# Fitting a helical minibinder to a DinB superfamily protein

A surface crowded with carboxylates poses a chemical problem: its charges are comfortable in water, and a binder that covers them must offer something in return. This site on a Cyclobacteriaceae DinB superfamily protein combines a glutamate-rich helix, a few hydrophobic side chains and a loop with exposed backbone. Nothing here is measured; every structure and outcome is predicted.

Target sequence: MLKSLTELFERDLKRLQNELKAFQSEEKLWETTGVITNSSGNLALHLIGNLRTFICHDMGGFDYVRDREFEFNGKGVYRDEMLEEINLVIKQVTSSLEGLSDQKLDELYPDEKFGRPMTYAFFLNHLYGHFNYHLGQINYLRRALEA

Starting binder, 72 residues: QEEEMHEILEELREIKKALKAGGDPEEQARRNEAAIERYESLMARAGGALNQYRIAVNMLVERVQRLIAAAQ

The predicted pose of the binder on its target:
Amino acid sequence: MLKSLTELFERDLKRLQNELKAFQSEEKLWETTGVITNSSGNLALHLIGNLRTFICHDMGGFDYVRDREFEFNGKGVYRDEMLEEINLVIKQVTSSLEGLSDQKLDELYPDEKFGRPMTYAFFLNHLYGHFNYHLGQINYLRRALEA
Amino acid sequence: QEEEMHEILEELREIKKALKAGGDPEEQARRNEAAIERYESLMARAGGALNQYRIAVNMLVERVQRLIAAAQ
């Protein structure tokens, strides 16, 4: 499972980079339409902050202080800076997951994020699902804005 | 204040670019010294930042700090 998740996170972090590059207008990264309240740029910042917190920092020991509020309200982040940040996330997620043992997966995660005990395996699968949930939102919002 | 934030962000991007330029080692050493002085001056005079720009500033500061550490 760890080897597969490592490969899948790397693949899908690169897919996130490709979605950000696919915007014909960098301005559109920060726009919404209809009843959609979060821009693709803010969703990308949220995915970066999420993985840097829960995998890179909490499992991998890398320094990071999360700014969750400004993941959704932040301004002034350039696309090329986000692409560079995602390269860092790929390296740190890969390093963090390679540092876990298969036995660790069956251990209880020290935080009850869902209001009850969960294993590392459960939480890692949640994080992967959460990543792709928002990746899908970014893809559809881009296609809606640039149709 | 937003213009000031954009100026800080652009200066941080220029500092990053200078630290990453590469090429002749002696020229890169001079660029590193100048970029470090520029960074220290910028950080010393940077006032309170608009909170909405905090992620952008921190992302650039983190990268510049790593490049400075690698250059020393």

The binder's third helix lies across the site, with its first helix alongside. Each trial mutates the reference, meaning the best design so far, and is compared with it.

## 1. Ile55Tyr and Arg63His

Is the predicted effect of these mutations on affinity enhancing, neutral or detrimental? Detrimental, so the starting design remains the reference.

Binder Ile55 nestles against target Leu45, Asp67, Phe70 and Glu71, while binder Arg63 forms salt bridges with target Glu81 and Glu84. The variant cannot be placed reliably. Tyrosine may be too bulky, or the shorter, mostly neutral histidine may suit the glutamates poorly.

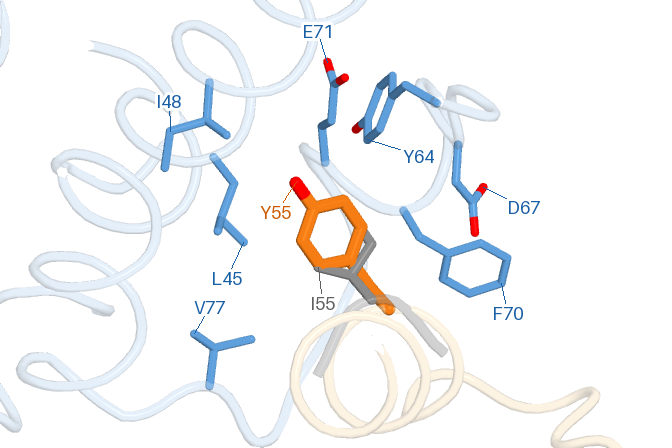
Ile55Tyr near target Leu45, Phe70 and Glu71, with the old side chain gray, the new one orange and target residues blue. In every panel, a dashed line is a polar contact in that particular model; some don't hold up in repeat predictions, and the text doesn't count them.

## 2. Asn51Val, Arg54His and Glu62Gln

Do these mutations make the binder stick better? No, predicted binding is far worse, and they are dropped.

In the reference, binder Asn51 rests on target Phe70, and binder Arg54 and Glu62 pair with target Asp67 and Arg52, respectively. No dependable complex emerges for the variant, plausibly because both salt bridges lose a charged partner.

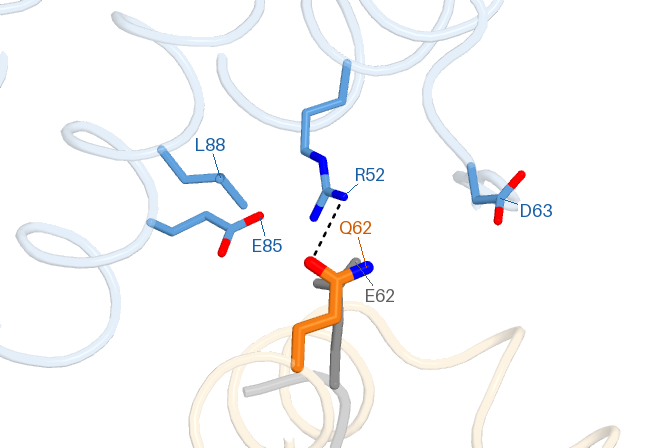
Glu62Gln near target Arg52, Glu85 and Leu88.

## 3. Asn58Arg and Met59Ile

Is this variant worse at binding than the reference? Yes, it is predicted to be worse, and the reference stands.

Binder Asn58 has no consistent partner, whereas Met59 lies against target Val77, Glu81 and Glu85. A long cation and a branched side chain arrive together, and with the variant's position uncertain, neither can be singled out.

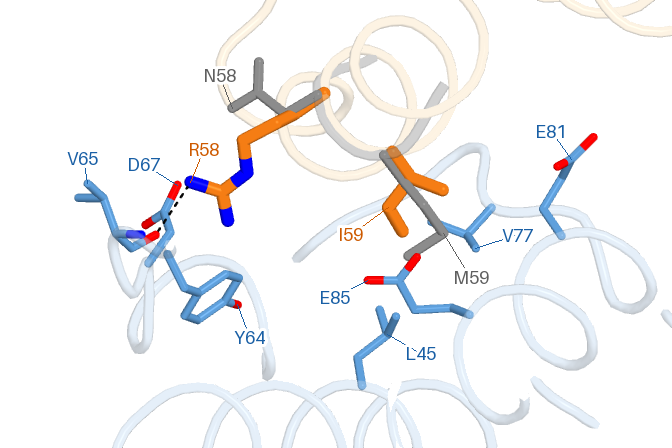
Met59Ile and Asn58Arg near target Asp67, Val77 and Glu85.

## 4. Met59Val and Glu62Gly

Would you regret ordering this pair? Probably; computed binding gets much worse, and neither mutation is kept.

The variant finds no convincing placement. Valine has less reach than methionine toward target Val77, Glu81 and Glu85. Glycine removes the carboxylate that pairs with target Arg52 and may also loosen the binder's helix.

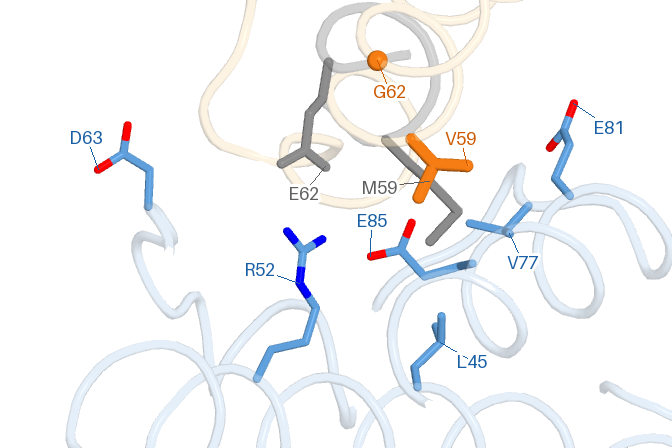
Met59Val and Glu62Gly near target Arg52, Val77 and Glu85.

## 5. Asn51Asp and Ala69Glu

If the binder carried these mutations, would it bind more strongly? No, predicted binding stays about the same, so the reference is unchanged.

Binder Asp51 leans on target Phe70 just as the similarly shaped asparagine does, and position 69 makes no lasting contact either way. Elsewhere, new hydrogen bonds to target Lys75 and Gly76 may offset lost salt bridges to target Asp80 and Glu81.

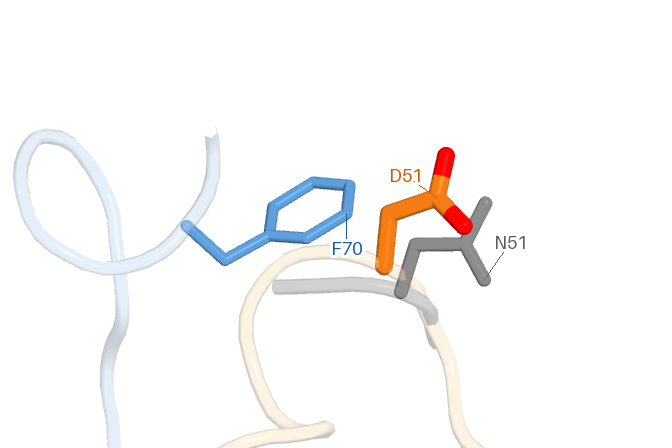
Asn51Asp beside target Phe70.

## 6. Gln52Tyr, Met59Tyr and Leu60Asn

If the budget covers only improvements, does this variant qualify? It doesn't; predicted binding falls steeply.

Binder Gln52 makes a main-chain hydrogen bond with target Lys75, and binder Met59 and Leu60 both touch target Glu81. The variant has no trustworthy bound structure. Two aromatic rings may crowd the interface, while asparagine gives up nonpolar surface and favors helices less than leucine.

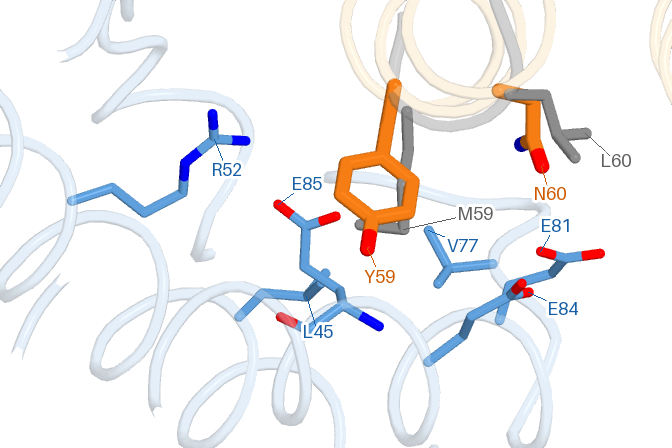
Met59Tyr and Leu60Asn, overlaid on the reference's pose, near target Val77, Glu81 and Glu85.

## 7. Gln52Arg and Tyr53Lys

Are these mutations expected to enhance affinity, leave it alone or harm it? They harm it and are discarded.

Binder Gln52 and Tyr53 lie against target Lys75, with the tyrosine also covering Gly76. Where the variant sits is unclear, but two new positive charges near a lysine could be repelled, and the ring's flat packing surface is gone.

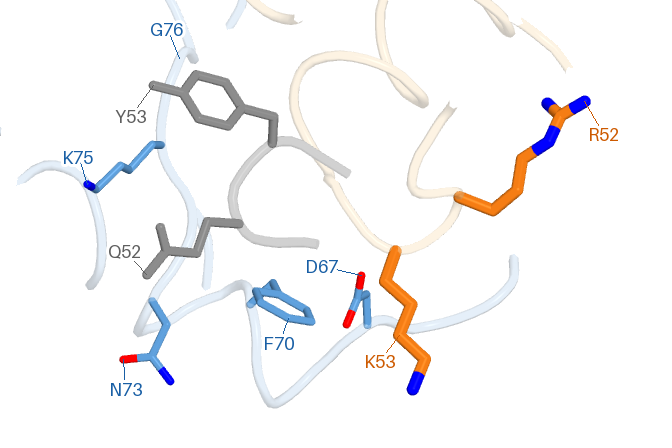
Tyr53Lys and Gln52Arg, overlaid on the reference's pose, near target Lys75 and Gly76.

## 8. Asn51Asp and Arg63Gln

Does this pair help the binder hold the target? Yes, predicted binding improves, and the variant becomes the reference.

Binder Gln63 keeps arginine's hydrogen bond to the backbone of target Glu81, gives up its salt bridges and adds a hydrogen bond to target Glu85. Binder Arg66 now pairs with that same Glu85, and binder Arg13 trades target Asp80 for the backbone of Gly76. Binder Asp51 still touches target Phe70. Its presence in the neutral trial 5 points toward glutamine as the helpful change, though neither is tested alone.

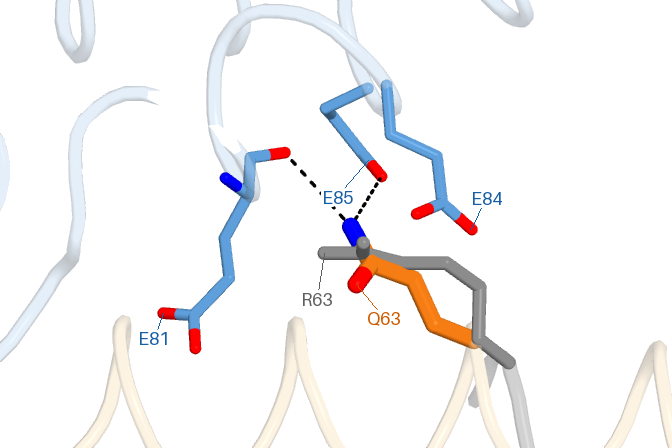
Arg63Gln near target Glu81, Glu84 and Glu85.

## 9. Glu10Met and Lys16Gln

Does this variant bind less well than the reference? Yes, according to the prediction, so it is set aside.

Binder Glu10 hydrogen-bonds to target Tyr78, and binder Lys16 forms a salt bridge with target Glu84. Their replacements only graze those partners, suggesting that the first helix contributes through polar contacts.

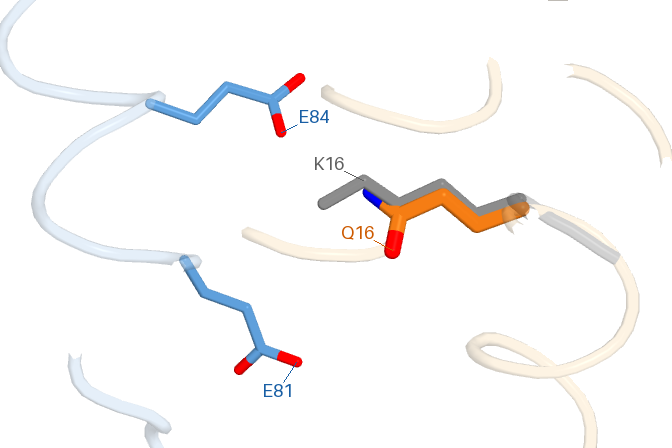
Lys16Gln near target Glu81 and Glu84.

## 10. Leu9Met, Met59Ile and Val64Ile

Would ordering these mutations be cause for regret? No, modelled binding improves, and all three enter the reference.

Binder Ile59 retains target Val77 and Glu85 but loses Glu81. Binder Met9, like leucine, only brushes target Gly76, and position 64 still has no regular partner. These contacts do not explain the gain. Isoleucine is evidently acceptable at 59 here, so trial 3 may reflect Asn58Arg or the different background.

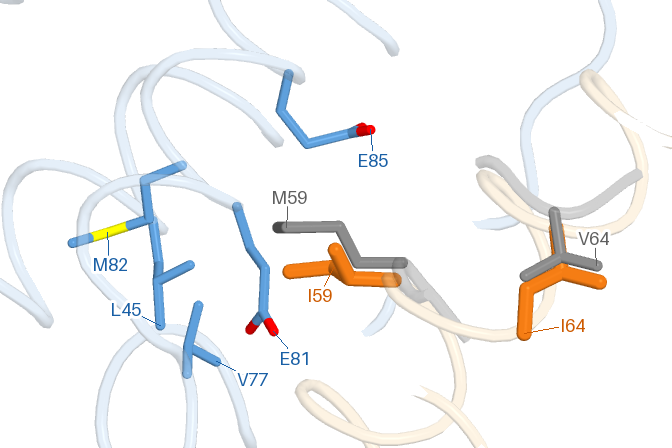
Met59Ile and Val64Ile near target Val77, Glu81 and Glu85.

## 11. Arg13Phe and Ile55Asn

Would binding strengthen with these mutations? No, it is predicted to weaken greatly, and they are rejected.

Binder Arg13 hydrogen-bonds to the target's Gly76 backbone, lies on Tyr78 and pairs with Glu81. Phenylalanine can supply neither polar interaction, and asparagine at 55 puts an amide where isoleucine meets target Leu45 and Phe70. Either change could explain why no reliable complex appears.

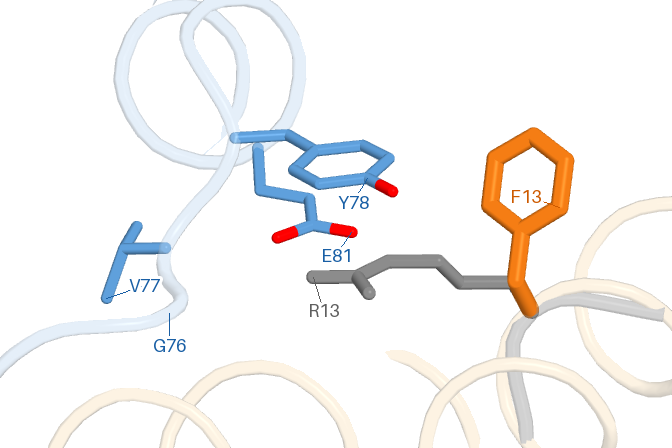
Arg13Phe, overlaid on the reference's pose, near target Gly76, Tyr78 and Glu81.

## 12. Asp51Gly and Gln63Arg

How should the computed effect on affinity be classed: enhancing, neutral or detrimental? Detrimental, and the reference holds.

Binder Gly51 scarcely reaches target Phe70. Binder Arg63 regains a salt bridge with target Glu84 but lacks glutamine's hydrogen bonds to Glu81 and Glu85. Well-placed hydrogen bonds may matter more here than charge, although glycine could also account for the decline.

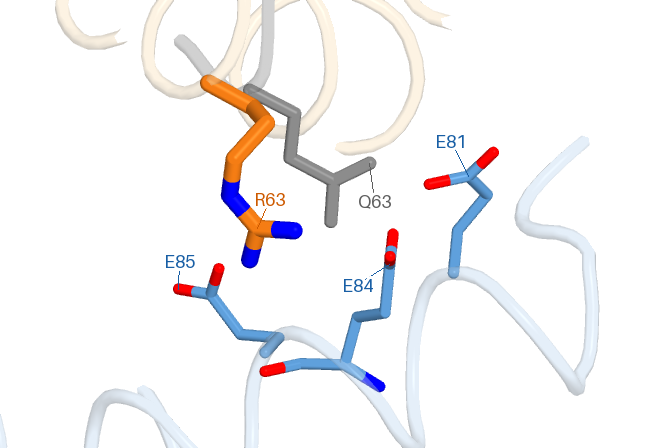
Gln63Arg near target Glu81, Glu84 and Glu85.

## 13. Ala44Glu, Gln52Ser and Ala70Glu

Does the binder stick better with these three? No, predicted binding worsens, and none is retained.

Binder Ser52 preserves the main-chain hydrogen bond with target Lys75 but loses glutamine's additional hydrogen bond to it. Positions 44 and 70 make no steady contact before or after, though their new negative charges could be unfavorable toward an acidic site.

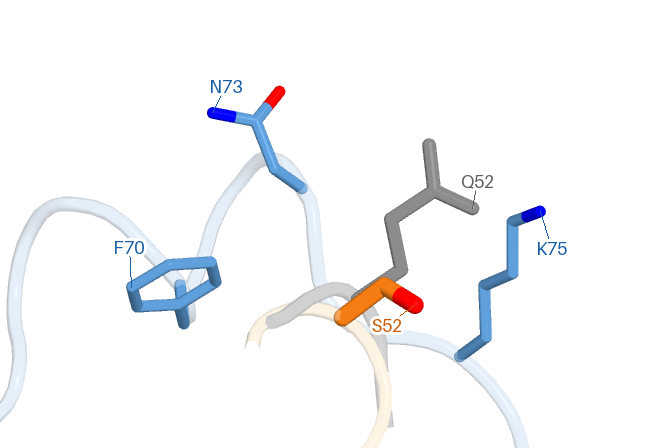
Gln52Ser near target Phe70, Asn73 and Lys75.

## 14. Arg54Tyr and Glu62Asp

Is this a poorer binder than the reference? Yes, it is predicted to be far poorer and goes no further.

The variant's binding geometry is unresolved. Tyrosine cannot reproduce binder Arg54's salt bridge with target Asp67. Aspartate keeps the charge at 62 but, being one carbon shorter, may not reach target Arg52.

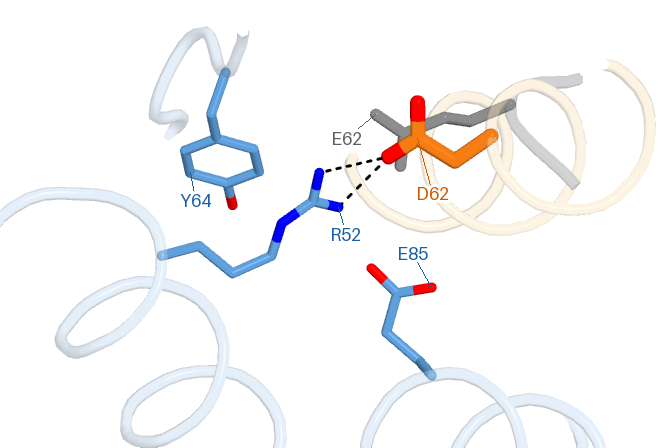
Glu62Asp near target Arg52, Tyr64 and Glu85.

## 15. Tyr53Lys, Ala56Val and Ile59Met

Is this an order you would regret? Probably; expected binding drops sharply, so the reference stays.

Binder Lys53 loses tyrosine's contacts with the target loop. Binder Val56 meets target Lys75 and Gly76 instead of Gly76 and Val77, while binder Met59 leaves target Val77 and picks up Leu45, Phe70 and Met82. Binder Gln52 also loses its hydrogen bonds to target Lys75. Extra bulk at 56, the missing ring or both may unseat the helix from the loop.

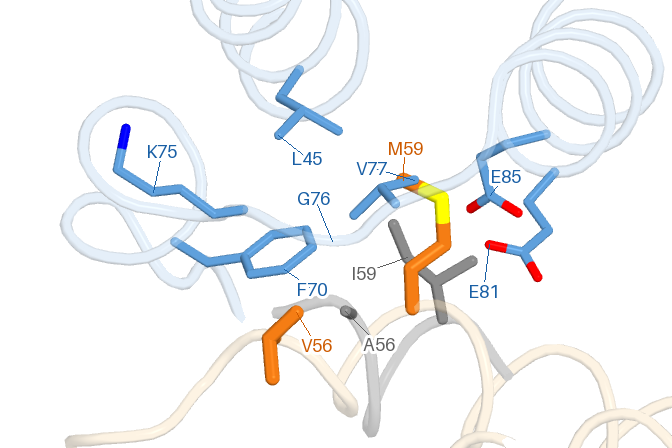
Ile59Met and Ala56Val near target Phe70, Gly76 and Val77.

## 16. Glu14Arg and Gln65Arg

Would carrying these mutations tighten binding? Yes, predicted binding becomes much stronger, and this is the new reference.

Neither binder position has a persistent target partner before or after, so direct contacts offer no explanation. Greater positive charge may attract the acidic site from a distance, or the mutations may stabilize the binder's helices.

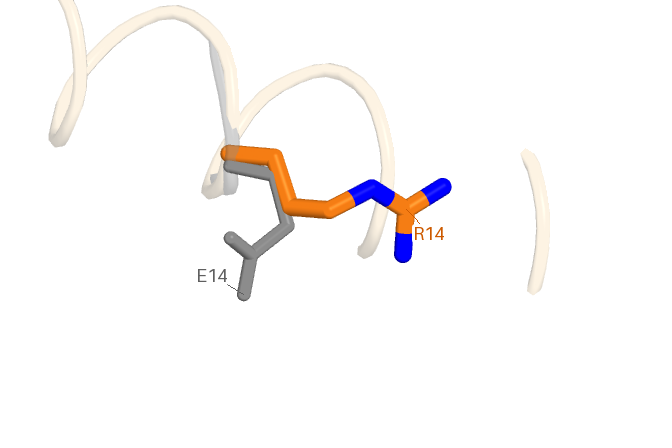
Glu14Arg, with no target residue close enough to be drawn.

## 17. Lys16Ile and Gln52Asp

With funds only for variants that bind better, does this one qualify? It doesn't; computed binding goes down.

Binder Ile16 forfeits lysine's salt bridge with target Glu84. Binder Asp52 keeps the main-chain bond to target Lys75 but loses the additional hydrogen bond, and touches target Asn73 instead of Phe70. These losses echo trials 9 and 13, and either could contribute.

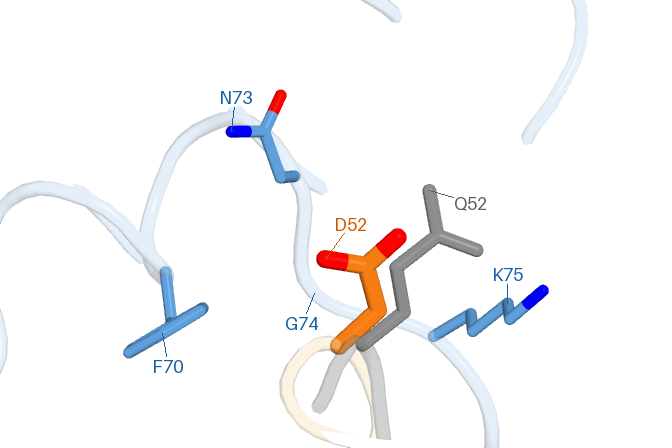
Gln52Asp near target Phe70, Asn73 and Lys75.

## What this target wants from a binder

The best design comes from trial 16 and is predicted to bind far better than the start, with a confidently modelled interface. It carries Leu9Met, Glu14Arg, Asn51Asp, Met59Ile, Arg63Gln, Val64Ile and Gln65Arg.

Final sequence: QEEEMHEIMEELRRIKKALKAGGDPEEQARRNEAAIERYESLMARAGGALDQYRIAVNILVEQIRRLIAAAQ

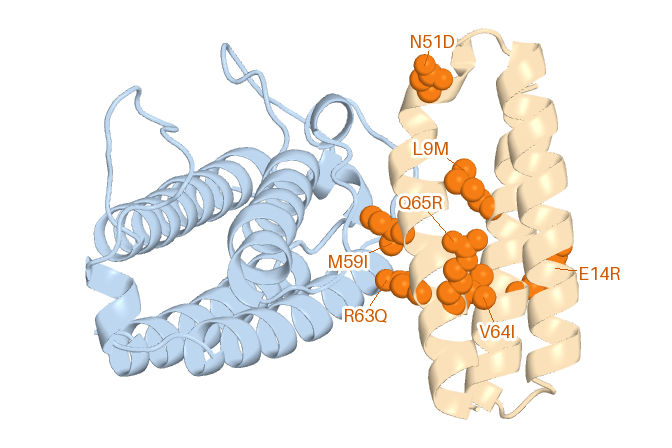
The final complex, with the target pale blue, the binder pale orange and side chains that differ from the start as orange spheres.

Because every trial combines mutations, preferences at single positions are inferences. In the center, the predictions favor aliphatic side chains: binder Ile55 against target Leu45 and Phe70, and a small Ala56 and an Ile59 against target Val77. Along the target's Lys75 and Gly76, they favor binder Gln52 for hydrogen bonding and Tyr53 for packing, with Asp51 nearby on target Phe70.

Around this center, they favor matched charges: binder Arg13, Lys16, Arg54 and Glu62 opposite target Glu81, Glu84, Asp67 and Arg52, respectively. Positive charge appears to depend on placement, since the better designs have arginines outside the contact surface at 14 and 65, but a neutral, hydrogen-bonding glutamine at 63.

The predictions disfavor variants that break those charge pairs, shorten binder Glu62, put tyrosine at 55 or 59, enlarge Ala56, or replace Gln52 or Tyr53.